# Predicted Binding Changes on Srp19, Step by Step

The target is signal recognition particle protein Srp19 from Nitrososphaerota.

Target sequence: MKDYDHVIVWLDYFNKNLSRSQGRRLNKEYSVPSPMLDDLSAAAKMAGYTVHSTNNMVRHPRRSNQKSGYIVIPKAGPKTRVLYRIAPKLVRVANRSKKSRPVGLKN

Starting binder sequence: SLFDSLMAPYEYVFDVVEELLDALRKNPEVSEGERKRRYRSVIRSVLRRAPKEYFEDMEDLMINLARDYEDEEFVRVVREVFSEQ

In silico complex, binder last:
């Protein structure tokens, strides 16, 4: 096994709205509904990984507001361990994004 | 904290299963019978620690980890043990 290979981490791996056959790789407890690429990138950085690149892909052009994509990180062990280290950070980041409210926006 | 508690069964899998898979990859001279005995032992230790409602997730985790190590024998043994449940 080459230690310098990169790992591609897909948004779909963490998508609570997908079945495992559709691409989810973690149980629903460690998945988020409609995950966002920026949140995945932030979660990977919080887990201690360097994010080499991101790639934003729209899987279905007619699905509104659903985005897919992936990030590329250096391989630092088995992919499964990488996913399980990122998942709790992603849940945390996604929850903060959903609970955020504009502050000081008044008309 | 709360997520640390929820992740504890999964951390155990990484602590014992990944270590075994890596050790056996580095020691190809271990006999097939001894490999199977160690595989079954570690899987049973996971099942003793995990709540029963997590068994399907534990099976998926162990299979995915086995594939990352290219250990098809472990995949087969995981499926055998879980079919006995």
């Amino acid at each position: 096994m080459k230690d310098y290979d990169h790992v591609i981490v897909w948004l779909d791996y963490f998508n609570k709205n997908l079945s495992r056959s559709q691409g989810r790789r973690l149980n629903k407890e460690y998945s988020v509904p409609s995950p966002m690429l920026d949140d995945l990138s932030a979660a990977a950085k919080m887990a201690g990984y360097t994010v080499h690149s991101t790639n934003n892909m729209v899987r279905h052009p007619r699905r509104s507001n659903q985005k897919s994509g992936y990030i590329v990180i250096p391989k630092a062990g088995p992919k499964t361990r990488v996913l399980y280290r990122i998942a709790p950070k992603l849940v945390r980041v996604a929850n903060r994004s959903k609970k955020s409210r504009p502050v000081g926006l008044k008309n | 904290s709360l997520f640390d508690s929820l992740m504890a069964p999964y951390e155990y899998v990484f602590d014992v299963v990944e270590e075994l898979l890596d050790a056996l990859r580095k020691n190809p001279e271990v006999s097939e019978g001894e490999r199977k005995r160690r595989y079954r032992s570690v899987i049973r230790s996971v099942l003793r620690r995990a709540p029963k409602e997590y068994f399907e997730d534990m099976e998926d985790l162990m299979i995915n980890l086995a594939r990352d190590y290219e250990d098809e024998e472990f995949v087969r043994v995981v499926r055998e043990v879980f079919s006995e449940q």

All structures and binding outcomes here are computed, not measured, and only experiments could confirm them.

## Step 1: E18D

What happens when the glutamate at position 18, on binder helix 1, becomes the shorter aspartate?

Result: E18D comes out behind in the prediction, so the working design stays as it was. E18 packs against the target's P78 and forms a salt bridge with its R81. The variant gets no reliable pose, so D18's contacts can't be read. Aspartate keeps the charge but has less carbon to pack with, which may be the cost.

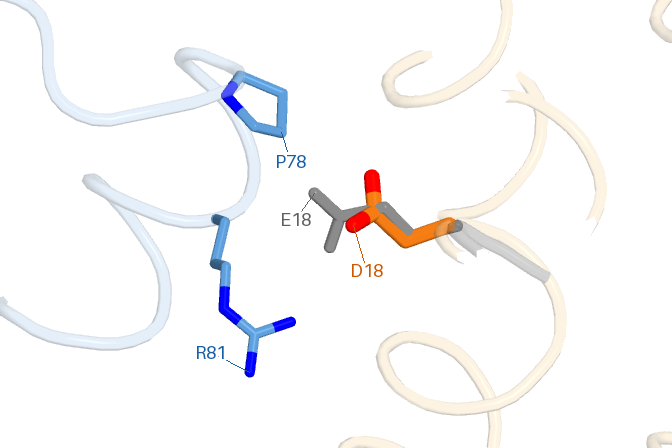
E18D, with the old side chain gray, the new one orange and target residues P78 and R81 blue, the variant laid onto the earlier design's pose. In every panel, a dashed line is a polar contact in that particular model; the text goes by what most predictions agree on, which may be fewer bonds.

## Step 2: P9L, I43V, L61V

Three changes come together: P9L on helix 1, I43V on helix 2 and L61V on helix 3. Does the set help?

Result: The trio finishes behind in the prediction and is not kept. Only L61 has a steady target contact beforehand, packing on Y84. Valine is smaller and probably covers that ring less well, but the model is unsure of the new pose, and the three effects can't be separated.

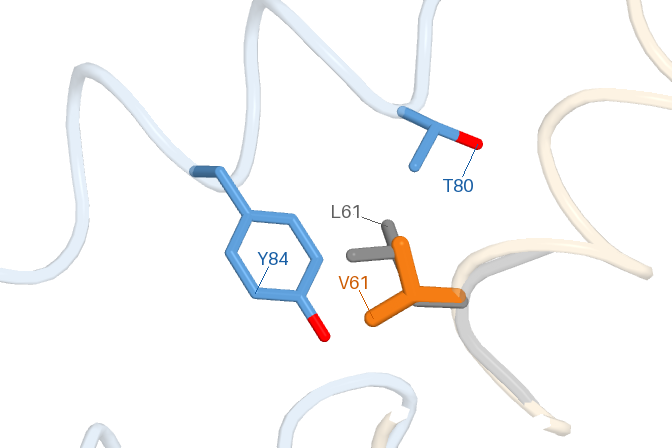
L61V beside target residues T80 and Y84, the variant laid onto the earlier design's pose.

## Step 3: L6T, N64Q

Helix 1 takes L6T while helix 3 takes N64Q, one methylene longer. Better or worse?

Result: Worse: the pair comes out behind in the prediction, and the working design is unchanged. L6 hydrogen-bonds to the target's Y30 through its backbone, and N64 packs on T80. No dependable pose shows what replaces these contacts. Threonine gives up greasy surface, a possible cost, but the blame can't be assigned to either change.

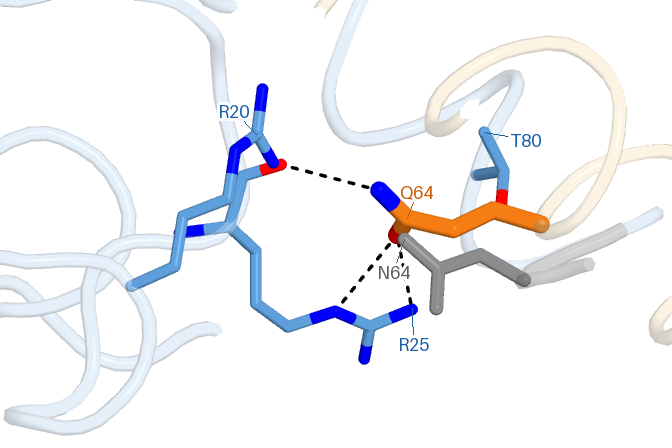
N64Q near target residues R20, R25 and T80.

## Step 4: L6I, L61P, N64P

Now L6I goes into helix 1, and two prolines, L61P and N64P, go into helix 3. Can the binder take them?

Result: Not according to the prediction, where this set comes out behind and is dropped. L61 had packed on the target's Y84 and N64 on T80, while L6 offered its backbone hydrogen bond to Y30. The variant's placement is uncertain. Proline disrupts helices, so two of them in helix 3 are a likely problem, though L6I is not cleared.

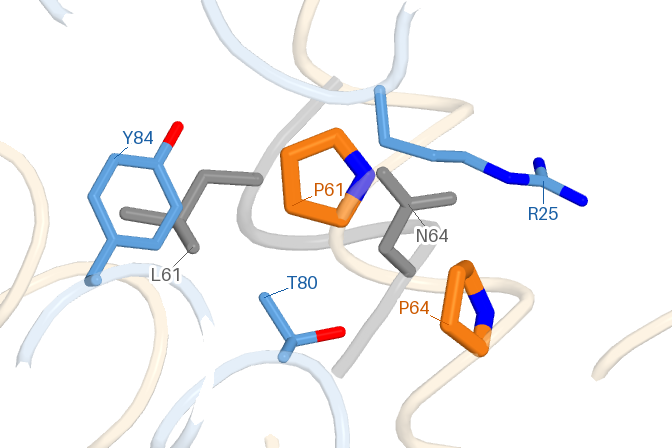
L61P and N64P with target residues R25, T80 and Y84.

## Step 5: Y10L, D57L

Two polar-capable residues become leucines: Y10L on helix 1 and D57L on helix 3. What is the net effect?

Result: This pair comes out ahead in the prediction and becomes the working design. Y10 had hydrogen-bonded to the target's N27 and packed on Y30 and Y84; L10 only grazes those two tyrosines. D57 gives up a salt bridge with R20 and a hydrogen bond to N27, but L57 packs on Y30 and Y84. Elsewhere, the binder's E11, D15 and D68 gain salt bridges with R85, R81 and R25, while L6 and M7 lose contacts. Greasy surface facing the tyrosines may suit this site, though the changes are not tested apart.

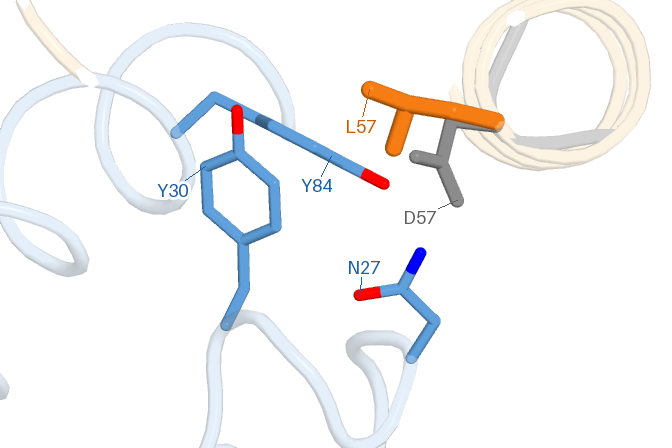
D57L with target residues N27, Y30 and Y84, the old binder laid onto the new pose.

## Step 6: F3Q, D60L, L61R

F3Q on helix 1 joins D60L and L61R on helix 3. How does the working design respond?

Result: It falls far behind in the prediction, and the changes are discarded. F3 packs on the target's Y30, P88 and V91; D60 pairs with R20 and hydrogen-bonds to Y84; L61 packs on Y84. The set swaps greasy for polar at two positions and removes an acid facing an arginine. That mismatch is a plausible cause, but no clear pose confirms it.

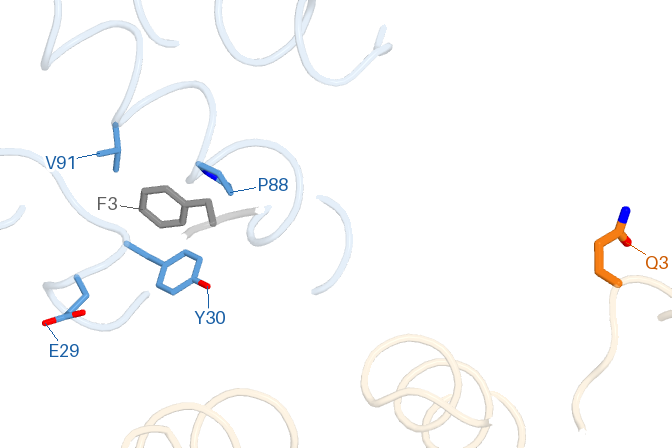
F3Q near target residues E29, Y30, P88 and V91, the variant laid onto the earlier design's pose.

## Step 7: F14L

A single change trades the aromatic ring at position 14, on helix 1, for leucine. Is any greasy side chain enough here?

Result: Apparently not, since F14L comes out behind in the prediction and is left out. F14 packs on the target's T80, R81 and Y84. Leucine is still hydrophobic but smaller and without a ring, so it probably fills this spot less well. Its own contacts remain unresolved.

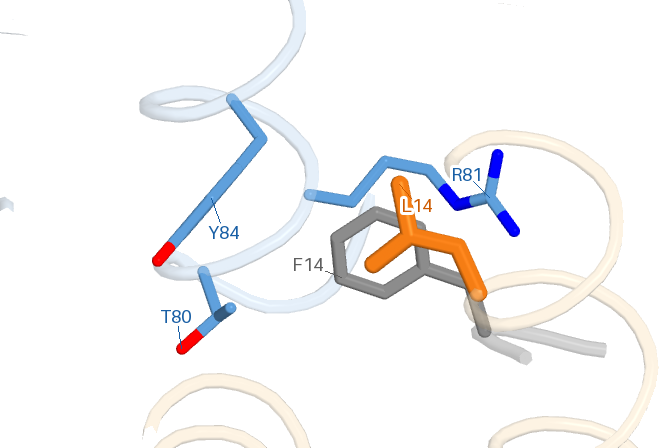
F14L with target residues T80, R81 and Y84.

## Step 8: D68M, E70N

Near the end of helix 3, D68M removes an acid; in the loop just after, E70N removes another. What follows?

Result: The double change lands far behind in the prediction, leaving the working design in place. D68 is busy: a salt bridge with the target's R25, packing on P78, and hydrogen bonds to T80 and to the backbone of K79 and T80. E70 only grazes M1 and K2. Methionine can't replace D68's charge or hydrogen bonds, a likely reason for the drop, though E70N came along too.

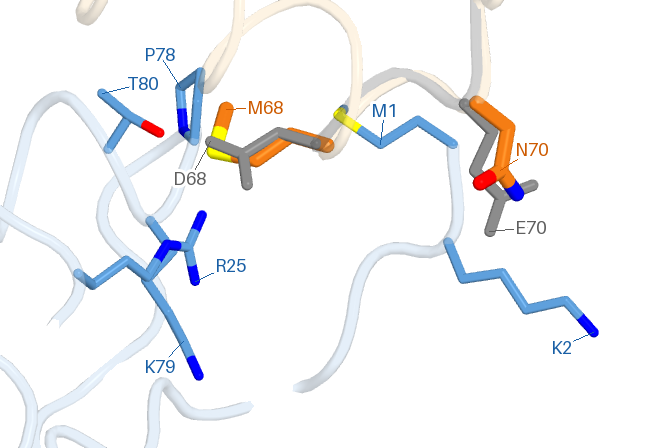
D68M and E70N near target residues M1, K2, R25, P78, K79 and T80, the variant laid onto the earlier design's pose.

## Step 9: F3L

Position 3, on helix 1, is tested alone: phenylalanine to leucine. Does losing the ring matter?

Result: F3L comes out ahead in the prediction and is carried forward. The contacts don't explain why. F3 packed on the target's Y30, P88 and V91, whereas L3 holds no steady contact. M7 now packs on R85 and D60 on N27, modest gains that may or may not account for the result.

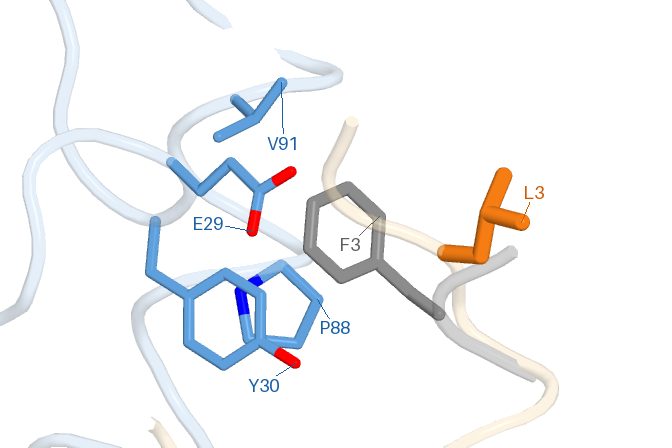
F3L with target residues E29, Y30, P88 and V91.

## Step 10: D4A, M62L, V81L

D4A on helix 1, M62L on helix 3 and V81L on helix 4 arrive together. Where does that leave the binder?

Result: Far behind in the prediction, so none of the three is retained. D4 forms a salt bridge with the target's R92, which alanine cannot make. M62 and V81 have no steady target contact. The lost charge pair may contribute, but with no firm pose the size of the drop stays unexplained.

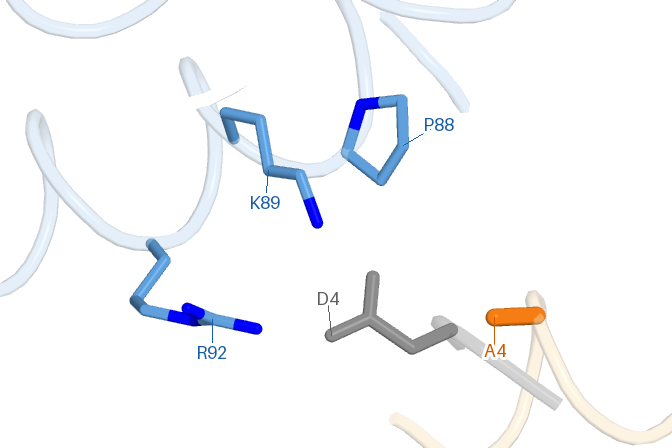
D4A near target residues P88, K89 and R92, the variant laid onto the earlier design's pose.

## Step 11: L3M, Y54R, N64Q

L3M alters helix 1, while Y54R and N64Q alter helix 3. Does this combination improve matters?

Result: It does, coming out ahead in the prediction and becoming the working design. M3 packs on the target's Y30, P88 and V91, where L3 held nothing steadily. R54 adds a salt bridge with the target's E29 and a hydrogen bond to Y30. Q64 still packs on T80 and bonds to R25's backbone, now reaching its side chain too. D4 loses its salt bridge with R92, so that pair is not indispensable. Opposite charge at R54 is a reasonable contributor, but the three gains can't be divided.

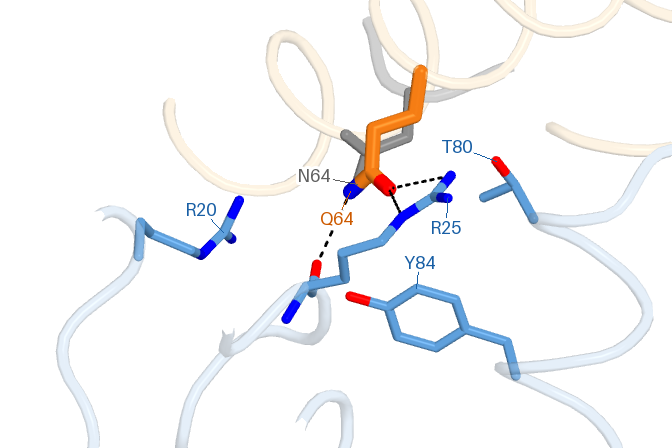
N64Q with target residues R20, R25, T80 and Y84.

## Step 12: K26E, E32R, E53K

Three charges flip: K26E on helix 1, E32R on helix 2 and E53K on helix 3. Does the binder notice?

Result: Hardly; the variant comes out level in the prediction, and the working design is kept. None of the three positions touches the target steadily before or after, which probably explains the indifference.

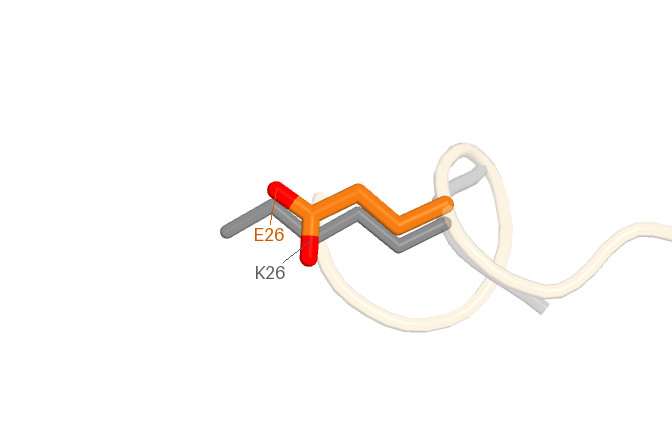
K26E, with no target residue close enough to be drawn.

## Step 13: L10I, L65N, Y69A

L10I reshapes a helix 1 side chain, while L65N and Y69A cut greasy surface from helix 3. What is the price?

Result: A large one: the set comes out far behind in the prediction and goes no further. L10 packs on the target's Y30 and Y84, L65 on P78 and T80, and Y69 on P78. Asparagine is polar and alanine small, so packing around P78 probably suffers. The pose is too uncertain to check, and L10I may share the blame.

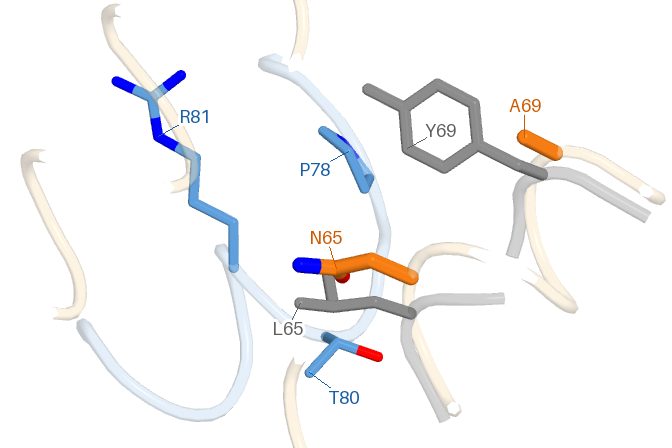
L65N and Y69A with target residues P78, T80 and R81.

## Step 14: V78I

Valine 78, on helix 4, gains one methylene. Does it matter?

Result: V78I comes out level in the prediction, and the working design stands. Position 78 has no steady target contact either way. L6 stops packing on the target's E29, yet the ranking holds, so that contact seems to count for little.

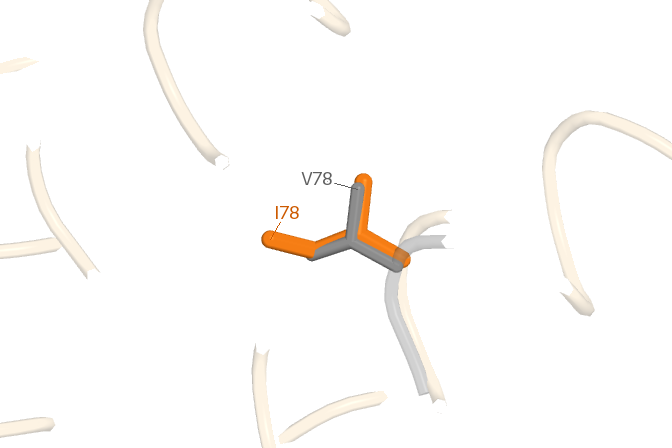
V78I, with no target residue close enough to be drawn.

## Step 15: L57M

The leucine at position 57, on helix 3, is swapped for the more flexible methionine. Are the two interchangeable?

Result: Not quite, as L57M comes out behind in the prediction and is not adopted. Both side chains pack on the target's N27 and Y30. L6 again loses its contact with E29, but the same loss was harmless in step 14. The contacts therefore leave this result unexplained.

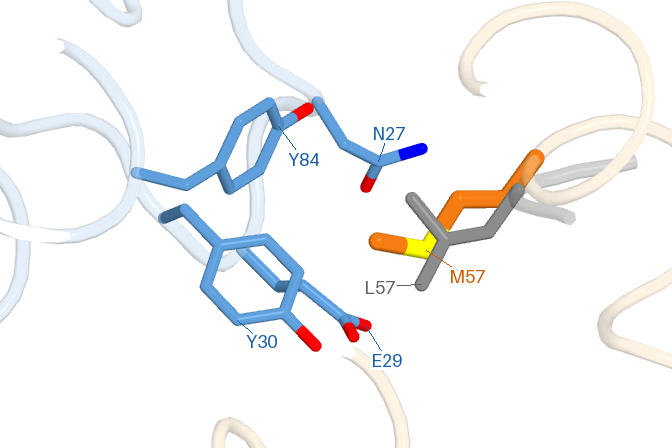
L57M with target residues N27, E29, Y30 and Y84.

## Step 16: L10I, F14D, D60F

L10I and F14D change helix 1, and D60F changes helix 3. Can the interface absorb all three?

Result: The prediction puts this variant far behind, and the working design remains. L10 packs on the target's Y30 and Y84, F14 on T80, R81 and Y84, and D60 pairs with R20. F14D removes a large greasy ring and D60F removes a useful charge, both likely harmful, though the uncertain pose can't separate them.

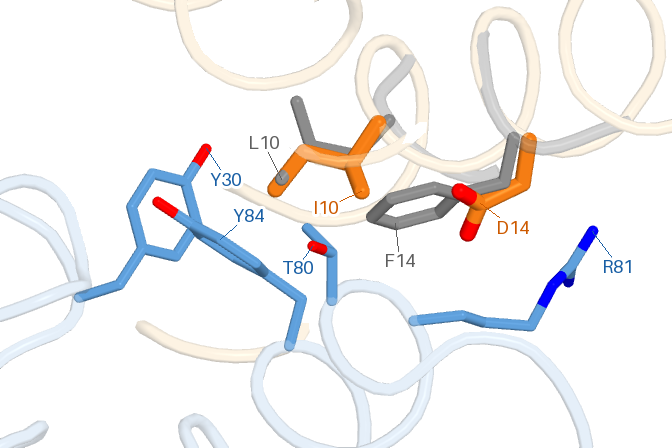
L10I and F14D near target residues Y30, T80, R81 and Y84, the variant laid onto the earlier design's pose.

## Step 17: K52R

One positive side chain replaces another at position 52, on helix 3. Any effect?

Result: None to speak of: K52R comes out level in the prediction, and the working design is retained. Neither residue makes steady contact with the target, and the charge is the same.

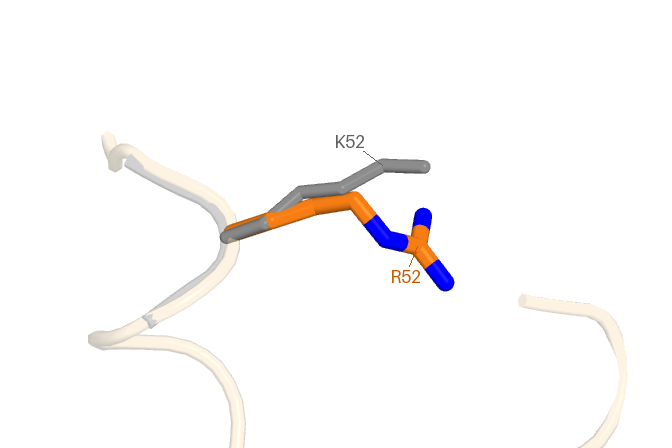
K52R, with no target residue close enough to be drawn.

## Step 18: E11L, E18D, L61V

E11L and E18D alter acids on helix 1, and L61V trims helix 3. How does the set fare?

Result: It comes out behind in the prediction and is set aside. E11 had salt bridges with the target's R81 and R85; L11 has no steady contact, and D15 also loses its bridge to R81. D18 keeps its salt bridge with R81 but no longer packs on it, and V61 still packs on Y84. Lost charge pairing is the clearest change, though not an isolated cause.

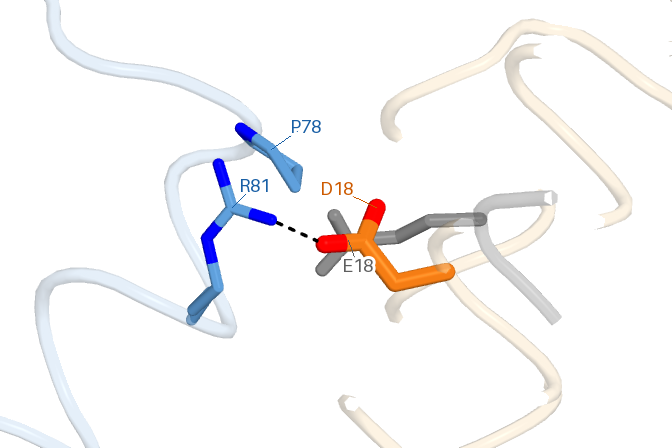
E18D with target residues P78 and R81.

## Step 19: E29G, M62L

The binder's own E29, in a loop, becomes glycine, and M62L returns on helix 3. Do residues away from the target matter?

Result: Together they seem to, because the pair comes out far behind in the prediction and is rejected. Neither position touches the target steadily. Even so, L6 loses its contacts with the target's E29 and Y30, and L10 no longer packs on Y84, while Q64 gains a backbone hydrogen bond to T80. Glycine's flexibility may unsettle the loop, but M62L could be equally involved.

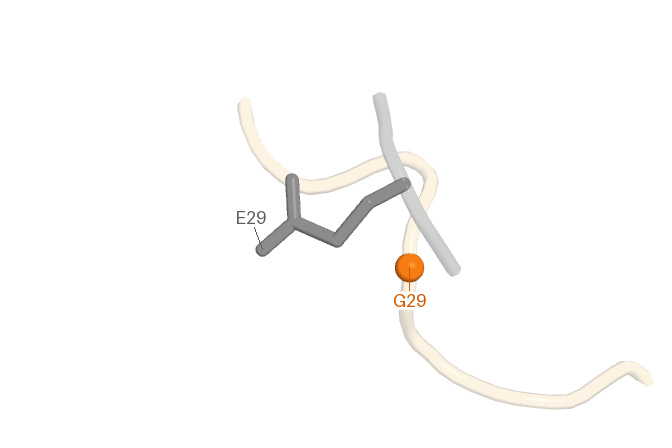
E29G, with no target residue close enough to be drawn.

## The Best Design

The design from step 11 remains the best overall, far ahead of the start in the prediction. It carries F3M, Y10L, Y54R, D57L and N64Q relative to the starting binder.

Final binder sequence: SLMDSLMAPLEYVFDVVEELLDALRKNPEVSEGERKRRYRSVIRSVLRRAPKERFELMEDLMIQLARDYEDEEFVRVVREVFSEQ

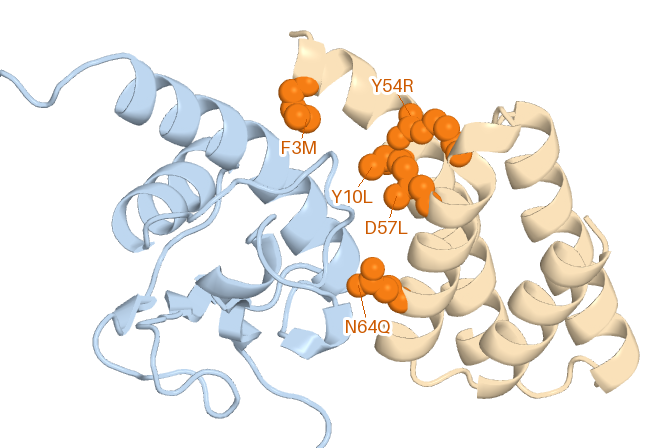
The whole final complex, target pale blue and binder pale orange, with the side chains that differ from the start as orange spheres.

## What This Target Wants from a Binder

The predictions favor a greasy stripe along helices 1 and 3, flanked by acids. Against the target's Y30 and Y84, leucine serves at positions 10, 57 and 61. Methionine at 57 ranks lower, and isoleucine at 10 appears only in sets that fall far behind. Position 3 accepts leucine or methionine, while glutamine appears only in a failing set. Position 14 favors phenylalanine; leucine alone is worse.

The target's arginines call for acids: E11, D15 and E18 near R81, D60 at R20 and D68 at R25. E18 is better left as glutamate, since aspartate alone ranks lower. Around P78 and T80, L65, Y69 and D68 look worth keeping, though their replacements were tested only in groups. R54, facing the target's E29, and Q64 belong to a winning set, but neither is proven alone.

Prolines within helix 3 are best avoided, as is removing acids that face arginines. Positions 26, 32, 52, 53 and 78 tolerate the changes tried. Distance from the target is no guarantee of safety, however: M62L appears in two sets that fall far behind, with its own share unknown.